Designing a nanobody against an Undibacterium antibiotic biosynthesis monooxygenase

A glutamate sits on a strand among mostly nonpolar side chains, offering a hydrogen bond to whatever can reach it. It marks the site considered here on the target, an antibiotic biosynthesis monooxygenase from Undibacterium.

Target sequence: MFASGYYMTAELRIKDETRVDETLAALLKLASITRTEPGCRLFMLHQDVIDKQHLFLWEGWDNESALATHLAAPHTQTYFALDLTEVLLNVGTAALL

Starting nanobody: QVQLVESGGGLVRTGGSLRLSCAASGSRIFAIAYKWYRQAPGLQREWIATIFLSGSPTYASSVEGRFTGSRENEETVYLYLNNLEPEDTAVYYCEVLVYGRPGEYWGQGTQVTVSS

A model of the two together, with the target as the first chain:
């Protein structure tokens, strides 16, 4: 049970409709590496069933420091540098139990 | 493009107080945390405080109890420097951690000078 921890929801938009498959592949690679980070509890990528350029990330971290470490990590920085997605929403949340 | 500006530095007597500010500007920045560092003459840059999205700060032991960080909003944070000593003389720097953008974003620094 995750009574504590820092959770993050992000909405992303794929910038170029002709690069959807490339972007999904890059994000799935990011997700697979991210799940190996010691402080990562959850990292799930969901795609809008209608608008294929609209994505959701559901993240769970041990704490805000773990998220900060993830943002600085080479695999995360490499993905950001590809400039494939725009962040539409980014909100930190806590579980209500 | 994300730009950071630190301000609020200056000359103050021992025992005095200052408020530093760090303002981030740019379109659609999602700041996760702000970090404060300082660099005294001849020394390496030292981390002193982190202010997370929740506003719960953490501090280096060298400043805990004297310095207080707070987040004004998503784009501005403060660092309150109390009971200043000559050893606190340094250039103070702010870094912002931004979700979804590559690179490190630093300001140019603000000078704090504590006279005896």
């Amino acid at each position: 049970m995750f009574a504590s921890g820092y959770y993050m929801t992000a909405e992303l938009r794929i910038k170029d409709e002709t690069r959807v498959d490339e972007t999904l592949a890059a994000l799935l690679k990011l997700a697979s590496i991210t799940r190996t980070e010691p402080g990562c509890r959850l990292f799930m990528l969901h795609q809008d069933v209608i608008d294929k350029q609209h994505l959701f990330l559901w993240e769970g971290w041990d704490n805000e420091s773990a998220l900060a470490t993830h943002l600085a990590a080479p695999h995360t920085q490499t993905y950001f540098a590809l400039d494939l997605t725009e962040v539409l929403l980014n909100v930190g949340t806590a579980a209500l139990l | 493009q994300v730009q950071l500006v630190e301000s609020g530095g200056g000359l103050v007597r021992t025992g005095g107080s200052l408020r530093l500010s760090c303002a981030a500007s740019g379109s659609r920045i999602f700041a996760i945390a702000y970090k404060w560092y300082r660099q005294a003459p001849g020394l390496q840059r030292e981390w002193i405080a982190t202010i997370f999205l929740s506003g719960s700060p953490t501090y280096a032991s060298s400043v805990e109890g004297r310095f207080t960080g707070s987040r004004e909003n998503e784009e501005t944070v403060y660092l309150y420097l109390n009971n200043l000593e000559p050893e606190d003389t340094a250039v103070y720097y702010c870094e912002v951690l931004v979700y979804g953008r590559p690179g490190e974003y630093w300001g140019q620094g603000t000078q704090v000078t504590v006279s005896s």

All structures here are predicted, and every effect comes from comparing computed interfaces, not from measurement. Numbering runs sequentially along each chain and follows no antibody scheme.

In the starting model, the binder's Y99 in CDR3 hydrogen bonds to that glutamate, target E59, amid target A10, L71, V87 and N90. In the same loop, L97 meets target A68, P102 rests against target F80 and A81, and the G103 backbone bonds to target Q77. From CDR1, F30 covers target V87, L89 and N90, while I32 leans on the helical target residues L67 and L71. From CDR2, F52 lies against target E64 and S65, while S54 and the L53 backbone hydrogen bond to that same E64.

Edits are always made to the binder. Each variant is built on, and compared with, the working design, meaning the best one so far.

What happens with I32V+Y99R, which trims a CDR1 side chain and offers target E59 a positive charge?

Result: Predicted affinity decreases. V32 keeps the contacts with target L67 and L71. R99 forms a salt bridge with target E59 and a hydrogen bond to target N90, but loses the tyrosine's contact with target L71. Charge pairing may be a poor exchange for an aromatic ring in these nonpolar surroundings, though the two edits are not separated.

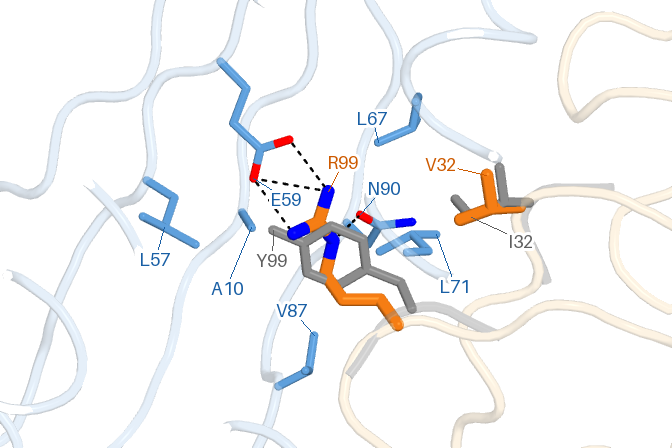
Y99R and I32V near target E59, L67, L71 and N90, with old side chains in gray, new ones in orange and target residues in blue. The close-ups each come from a single predicted structure, whose polar contacts are dashed; a bond that most other predictions lack is treated as absent in the text.

How does I32L+L53P+S54H+G100A, which alters all three loops, fare?

Result: It is expected to be a much weaker binder. The variant cannot be placed reliably on the target, so its new contacts are unknown. Binder L53 and S54 normally hydrogen bond to target E64, and since proline lacks a backbone NH and histidine lacks serine's hydroxyl, disruption there is one plausible cause.

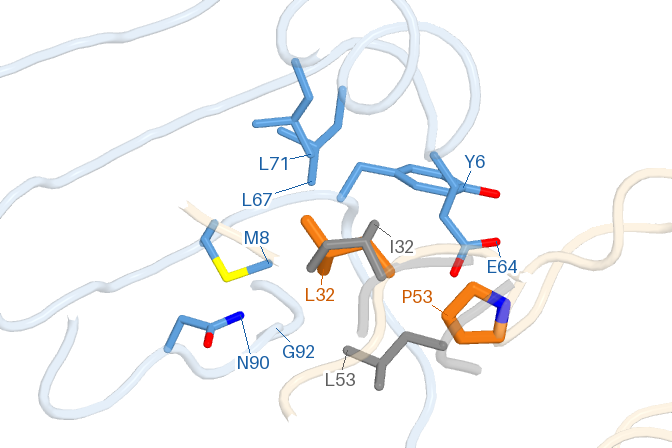
I32L and L53P beside target Y6, E64, L67 and L71.

What do two arginines do, in F52R+P102R?

Result: They are predicted to diminish binding sharply, and no dependable binding mode emerges. An arginine near target E64 looks attractive on paper, but it replaces a ring that lies against target E64 and S65. The other puts a long, charged chain where proline meets nonpolar target F80 and A81. Either could be responsible.

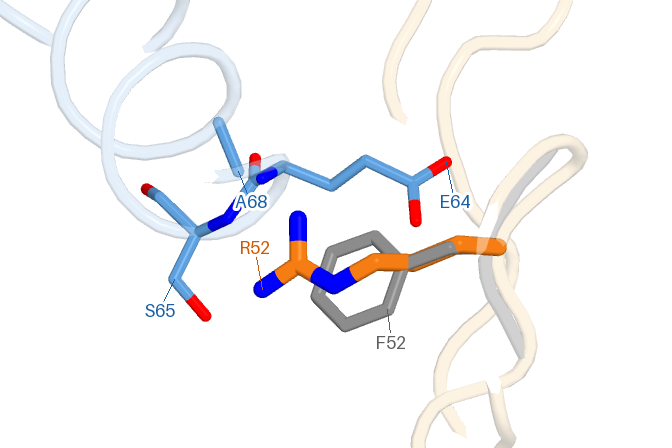
F52R laid onto the earlier design's pose, with target E64, S65 and A68.

How does the site respond to the hydrophobic bulk of I32F+F52W+R101F+P102L?

Result: The variant underperforms badly in silico, and its position on the target is uncertain. Binder R101 only grazes target Q77 and F80, but I32, F52 and P102 already sit against the target's helices. Enlarging all three may crowd the interface.

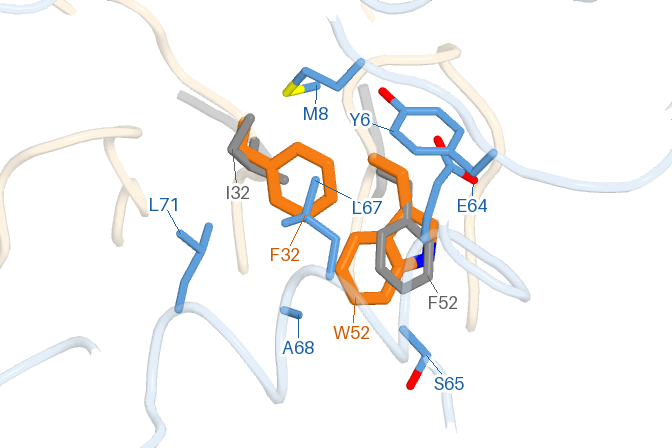
I32F and F52W with target E64, S65, L67 and L71.

What about T58E+L97V, an acid in CDR2 and a shorter side chain in CDR3?

Result: Predicted affinity increases, and this becomes the working design. Where leucine meets target A68, V97 meets target L71, a residue also touched by binder I32 and Y99. The branched valine may suit that nonpolar cluster. E58 only brushes target S65, where threonine has no lasting contact, but neither edit can be credited alone.

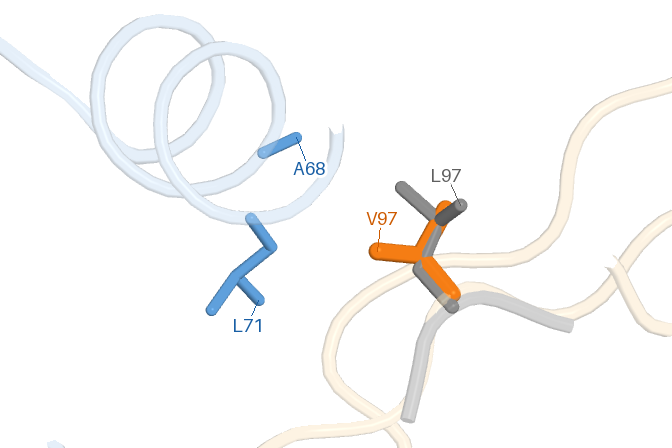
L97V next to target A68 and L71.

With E58 and V97 carried forward, what does F30N+V97I do?

Result: Predicted affinity is about unchanged, so the working design stays. N30 keeps target N90 but gives up target V87 and L89. I97 reaches both target A68 and L71, and binder Y99 gains target M8. Either the ring at position 30 contributes little, or the gains offset its loss.

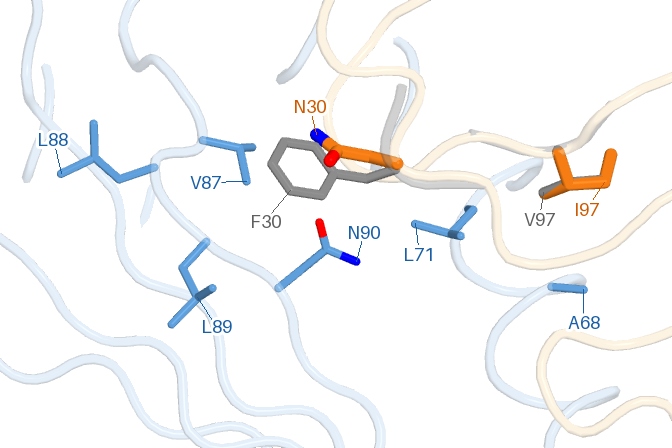
F30N and V97I with target A68, L71, V87, L89 and N90.

Where does I32L+S54Y+S56N+R101F lead?

Result: This variant is expected to be a weaker binder. L32 adds target M8 to its contacts, and Y54 reaches target Y6 and A94. However, position 54 keeps only its backbone hydrogen bond to target E64, and N56 drifts from that residue. F101 remains as peripheral as the arginine. The lost serine hydrogen bond may matter more than the added nonpolar contact.

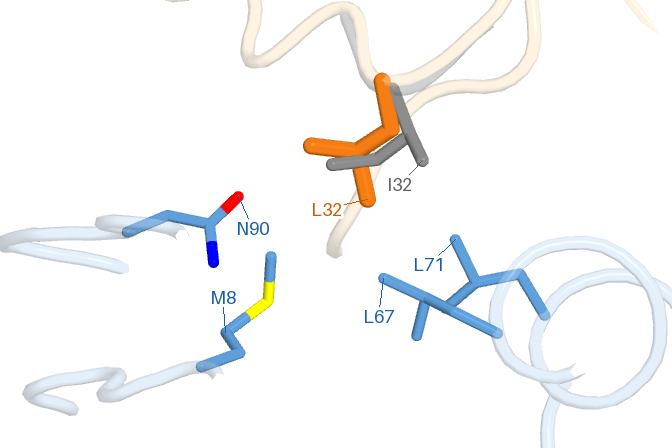
I32L among target M8, L67, L71 and N90.

What follows from exchanging one ring for another twice, in F30Y+Y99H?

Result: Predicted affinity decreases steeply, with no trustworthy complex to inspect. Histidine is shorter than tyrosine and may be unable to reach target E59 while filling the space by target A10 and L71. The added hydroxyl at binder position 30, near target V87 and L89, could also contribute.

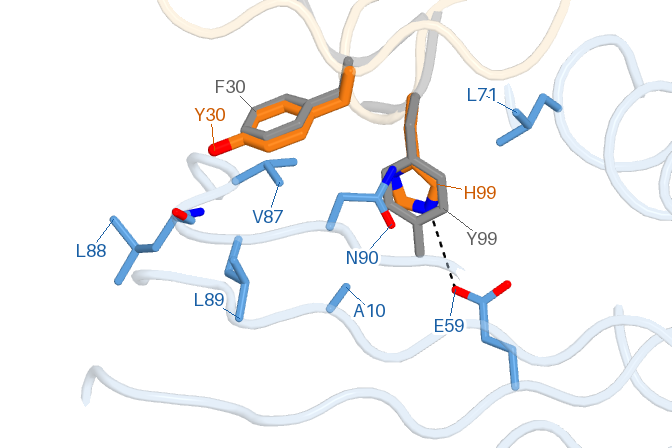
Y99H and F30Y with target A10, E59, V87 and N90.

Does S56R+P102A, adding a charge in CDR2 and removing a proline from CDR3, shift the balance?

Result: It performs about the same in silico and is not kept. R56 turns a glancing contact with target E64 into a salt bridge, and A102 rests on target F80 and A81 just as proline does. The bridge brings no evident net benefit, perhaps because water competes for surface charges.

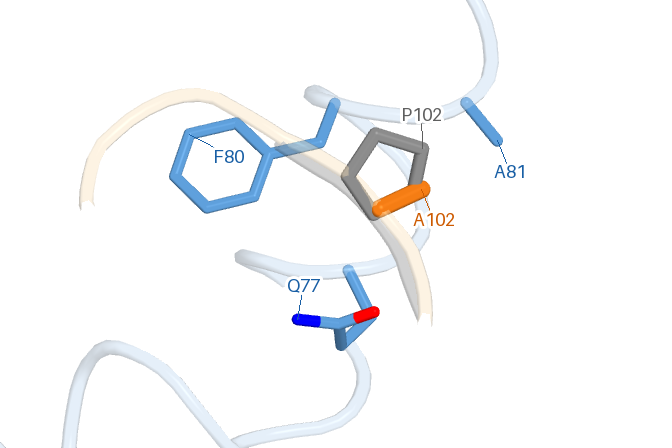
P102A beside target Q77, F80 and A81.

What if one loop gains a glycine and another loses one, as in F52G+G100V?

Result: The pair is predicted to diminish binding greatly, leaving the binder's placement unresolved. Glycine removes the ring that lies on target E64 and S65. Binder G100 has little contact with target F80 and V87, but a valine there could crowd them or reshape the loop beside binder Y99.

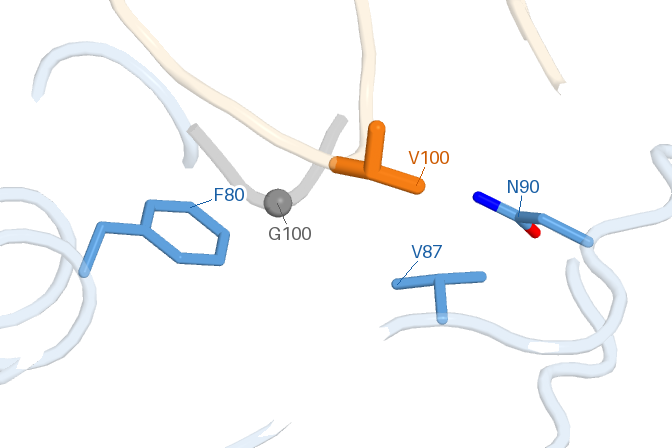
G100V near target F80, V87 and N90.

How does F52W+S54T+V97D+Y99F, three conservative edits and a new acid, compare?

Result: It underperforms by a wide margin in silico. Without a reliable structure, only the old contacts offer clues. F99 lacks the hydroxyl that bonds to target E59, and D97 brings a charge to a spot facing target L71. The CDR2 edits also alter two side chains that hold target E64.

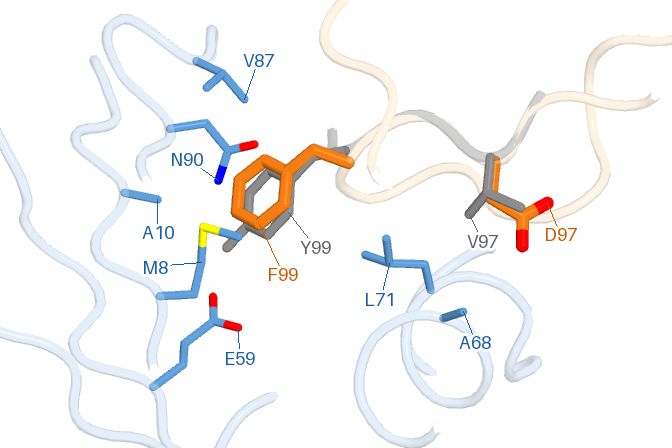
Y99F and V97D laid onto the earlier design's pose, with target E59, A68 and L71.

What is the effect of R28Y+S54D+E58L+G100E, which rearranges the binder's charges?

Result: A far weaker binder is expected, and its contacts cannot be read. Binder R28, E58 and G100 touch the target only lightly in the working design, whereas S54 bonds to target E64. An aspartate there would probably repel that glutamate, and E100 would bring a charge near nonpolar target F80 and V87.

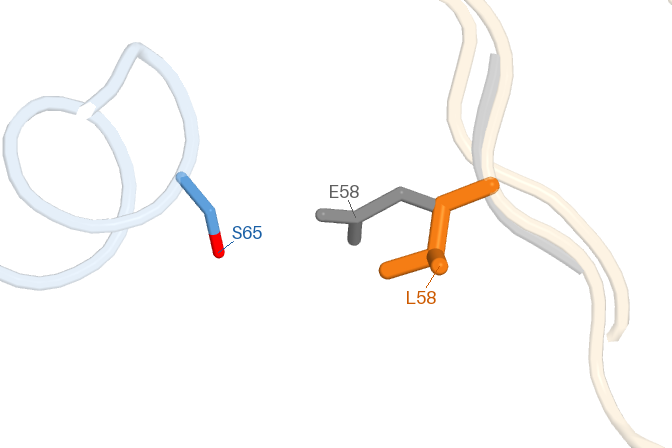
E58L laid onto the earlier design's pose, beside target S65.

What comes of the all-hydrophobic set F30I+I32W+V97L+Y99M?

Result: There is a large decrease in predicted affinity, and no convincing arrangement of the two chains. V97L merely restores the starting residue, so suspicion falls mainly on the others. Methionine cannot reproduce the tyrosine's hydrogen bond to target E59, and tryptophan may be too large for the place beside target L67 and L71.

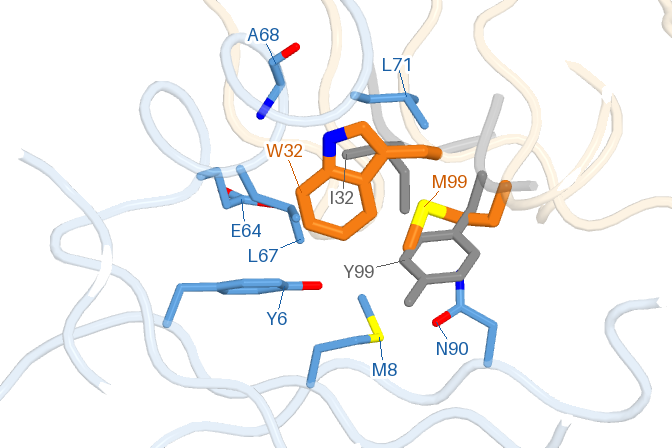
Y99M and I32W with target M8, L67, L71 and N90.

How do histidine and tyrosine serve in F52H+P102Y?

Result: Together they are predicted to diminish binding severely. The modelled complex is too uncertain to show why. Histidine offers target E64 and S65 a smaller, more polar ring, while tyrosine needs much more room than proline against target F80 and A81.

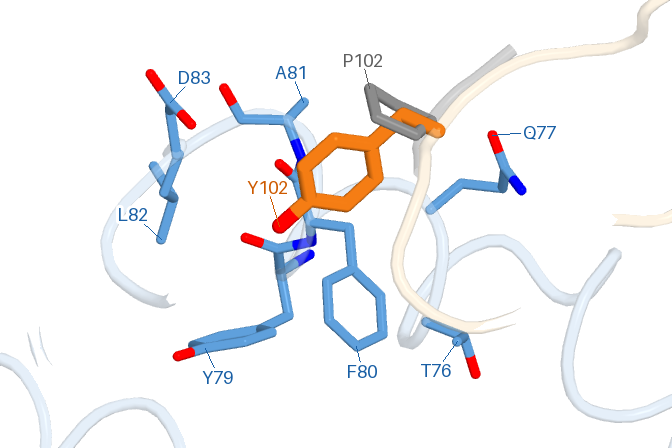
P102Y laid onto the earlier design's pose, near target Q77, F80 and A81.

What happens when two phenylalanines are replaced, in F30H+F52P?

Result: The variant heavily underperforms in silico and finds no settled position. Binder F30 has already given way to asparagine without net harm, which points tentatively to F52P. Proline removes the ring from target E64 and S65 and may bend the loop that carries binder S54.

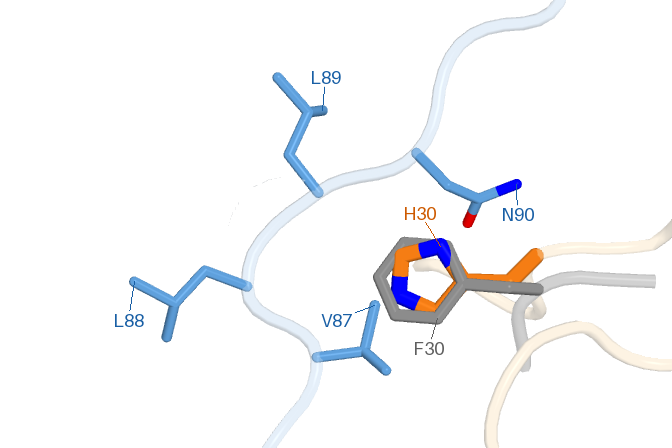
F30H alongside target V87, L88, L89 and N90.

And what of two isoleucines, F52I+G100I?

Result: Predicted affinity decreases greatly, with no credible placement on the target. Isoleucine keeps position 52 nonpolar but cannot present a flat face to target E64 and S65. As with F52G+G100V, losing the ring cannot be separated from adding bulk near target F80 and V87.

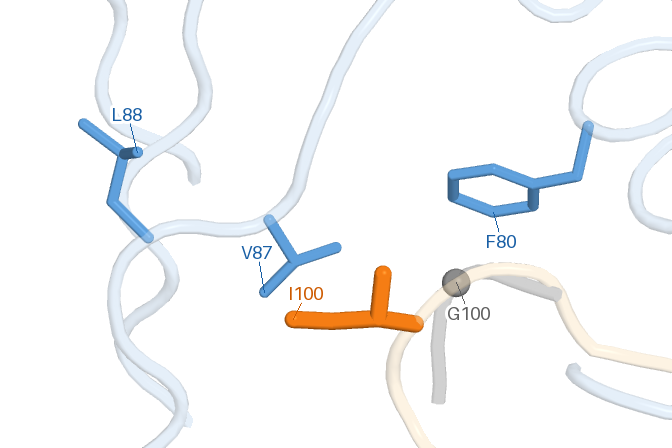
G100I laid onto the earlier design's pose, with target F80, V87 and L88.

How does F52E+L53R+S56T+G100A, largely a reworking of CDR2, turn out?

Result: It is expected to be a very much weaker binder, and the new contacts are undetermined. E52 would put a negative charge against target E64, a likely repulsion. The other three positions make only slight contact in the working design, though editing them could change the shape of the loops.

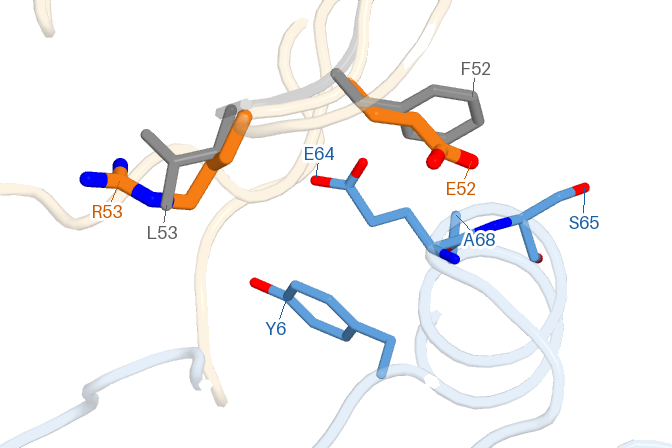
L53R and F52E laid onto the earlier design's pose, with target Y6, E64 and S65.

What does I29L+F30N+I32V+P102A, which joins one new edit to three seen before, produce?

Result: It outperforms the working design in silico and takes its place. Position 29 has no lasting target contact before or after. V32 retains target L67 and L71, A102 retains target F80 and A81, and N30 keeps only target N90. Binder Y99 gains target M8, as it does in the other variant containing F30N. Smaller neighbours may let the tyrosine settle more fully, but the contacts do not clearly explain the gain, and no single edit can claim it.

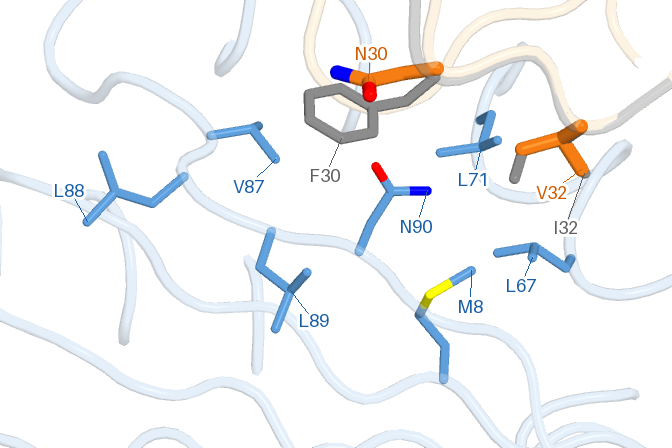
F30N and I32V with target M8, L67, L71 and N90.

That variant is the best overall, carrying I29L+F30N+I32V+T58E+L97V+P102A relative to the start. Together these edits are predicted to boost binding, with moderate confidence in the modelled interface, where binder R28 also hydrogen bonds to the backbone of target L88.

Final nanobody: QVQLVESGGGLVRTGGSLRLSCAASGSRLNAVAYKWYRQAPGLQREWIATIFLSGSPEYASSVEGRFTGSRENEETVYLYLNNLEPEDTAVYYCEVVVYGRAGEYWGQGTQVTVSS

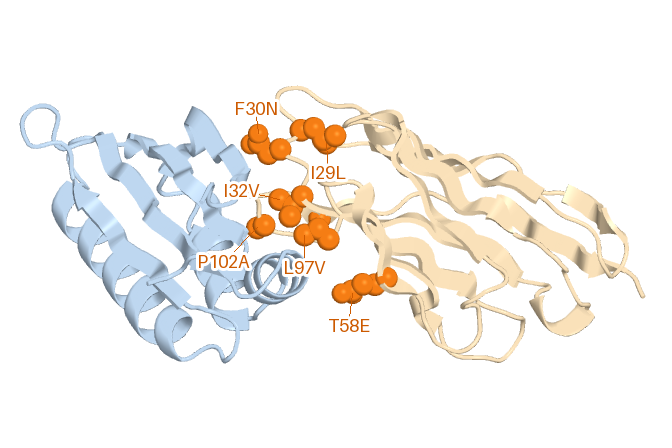
The whole final complex, with the target in pale blue, the binder in pale orange and side chains that differ from the start as orange spheres.

What, then, does this target want from a binder? The predictions favor a tyrosine at binder position 99, with its ring among target M8, A10, L71 and V87 and its hydroxyl on target E59. In CDR2 they favor phenylalanine at 52 against target E64 and S65, and serine at 54 bonding to that E64 through both backbone and side chain. In CDR3 they favor keeping glycine at 100, and the G103 backbone still holds target Q77. Every variant that replaces binder F52, S54, Y99 or G100 underperforms, although always with other edits present.

Around these anchors, the predictions favor modest side chains: valines at 32 and 97 for the helix bearing target L67 and L71, alanine or proline at 102 for target F80 and A81, and asparagine as a sufficient partner at 30 for target N90. They argue against large rings at 32, bulky residues at 102, and acids facing target E64 or L71. They also give little reason to chase salt bridges, since neither variant that forms one is predicted to bind more strongly.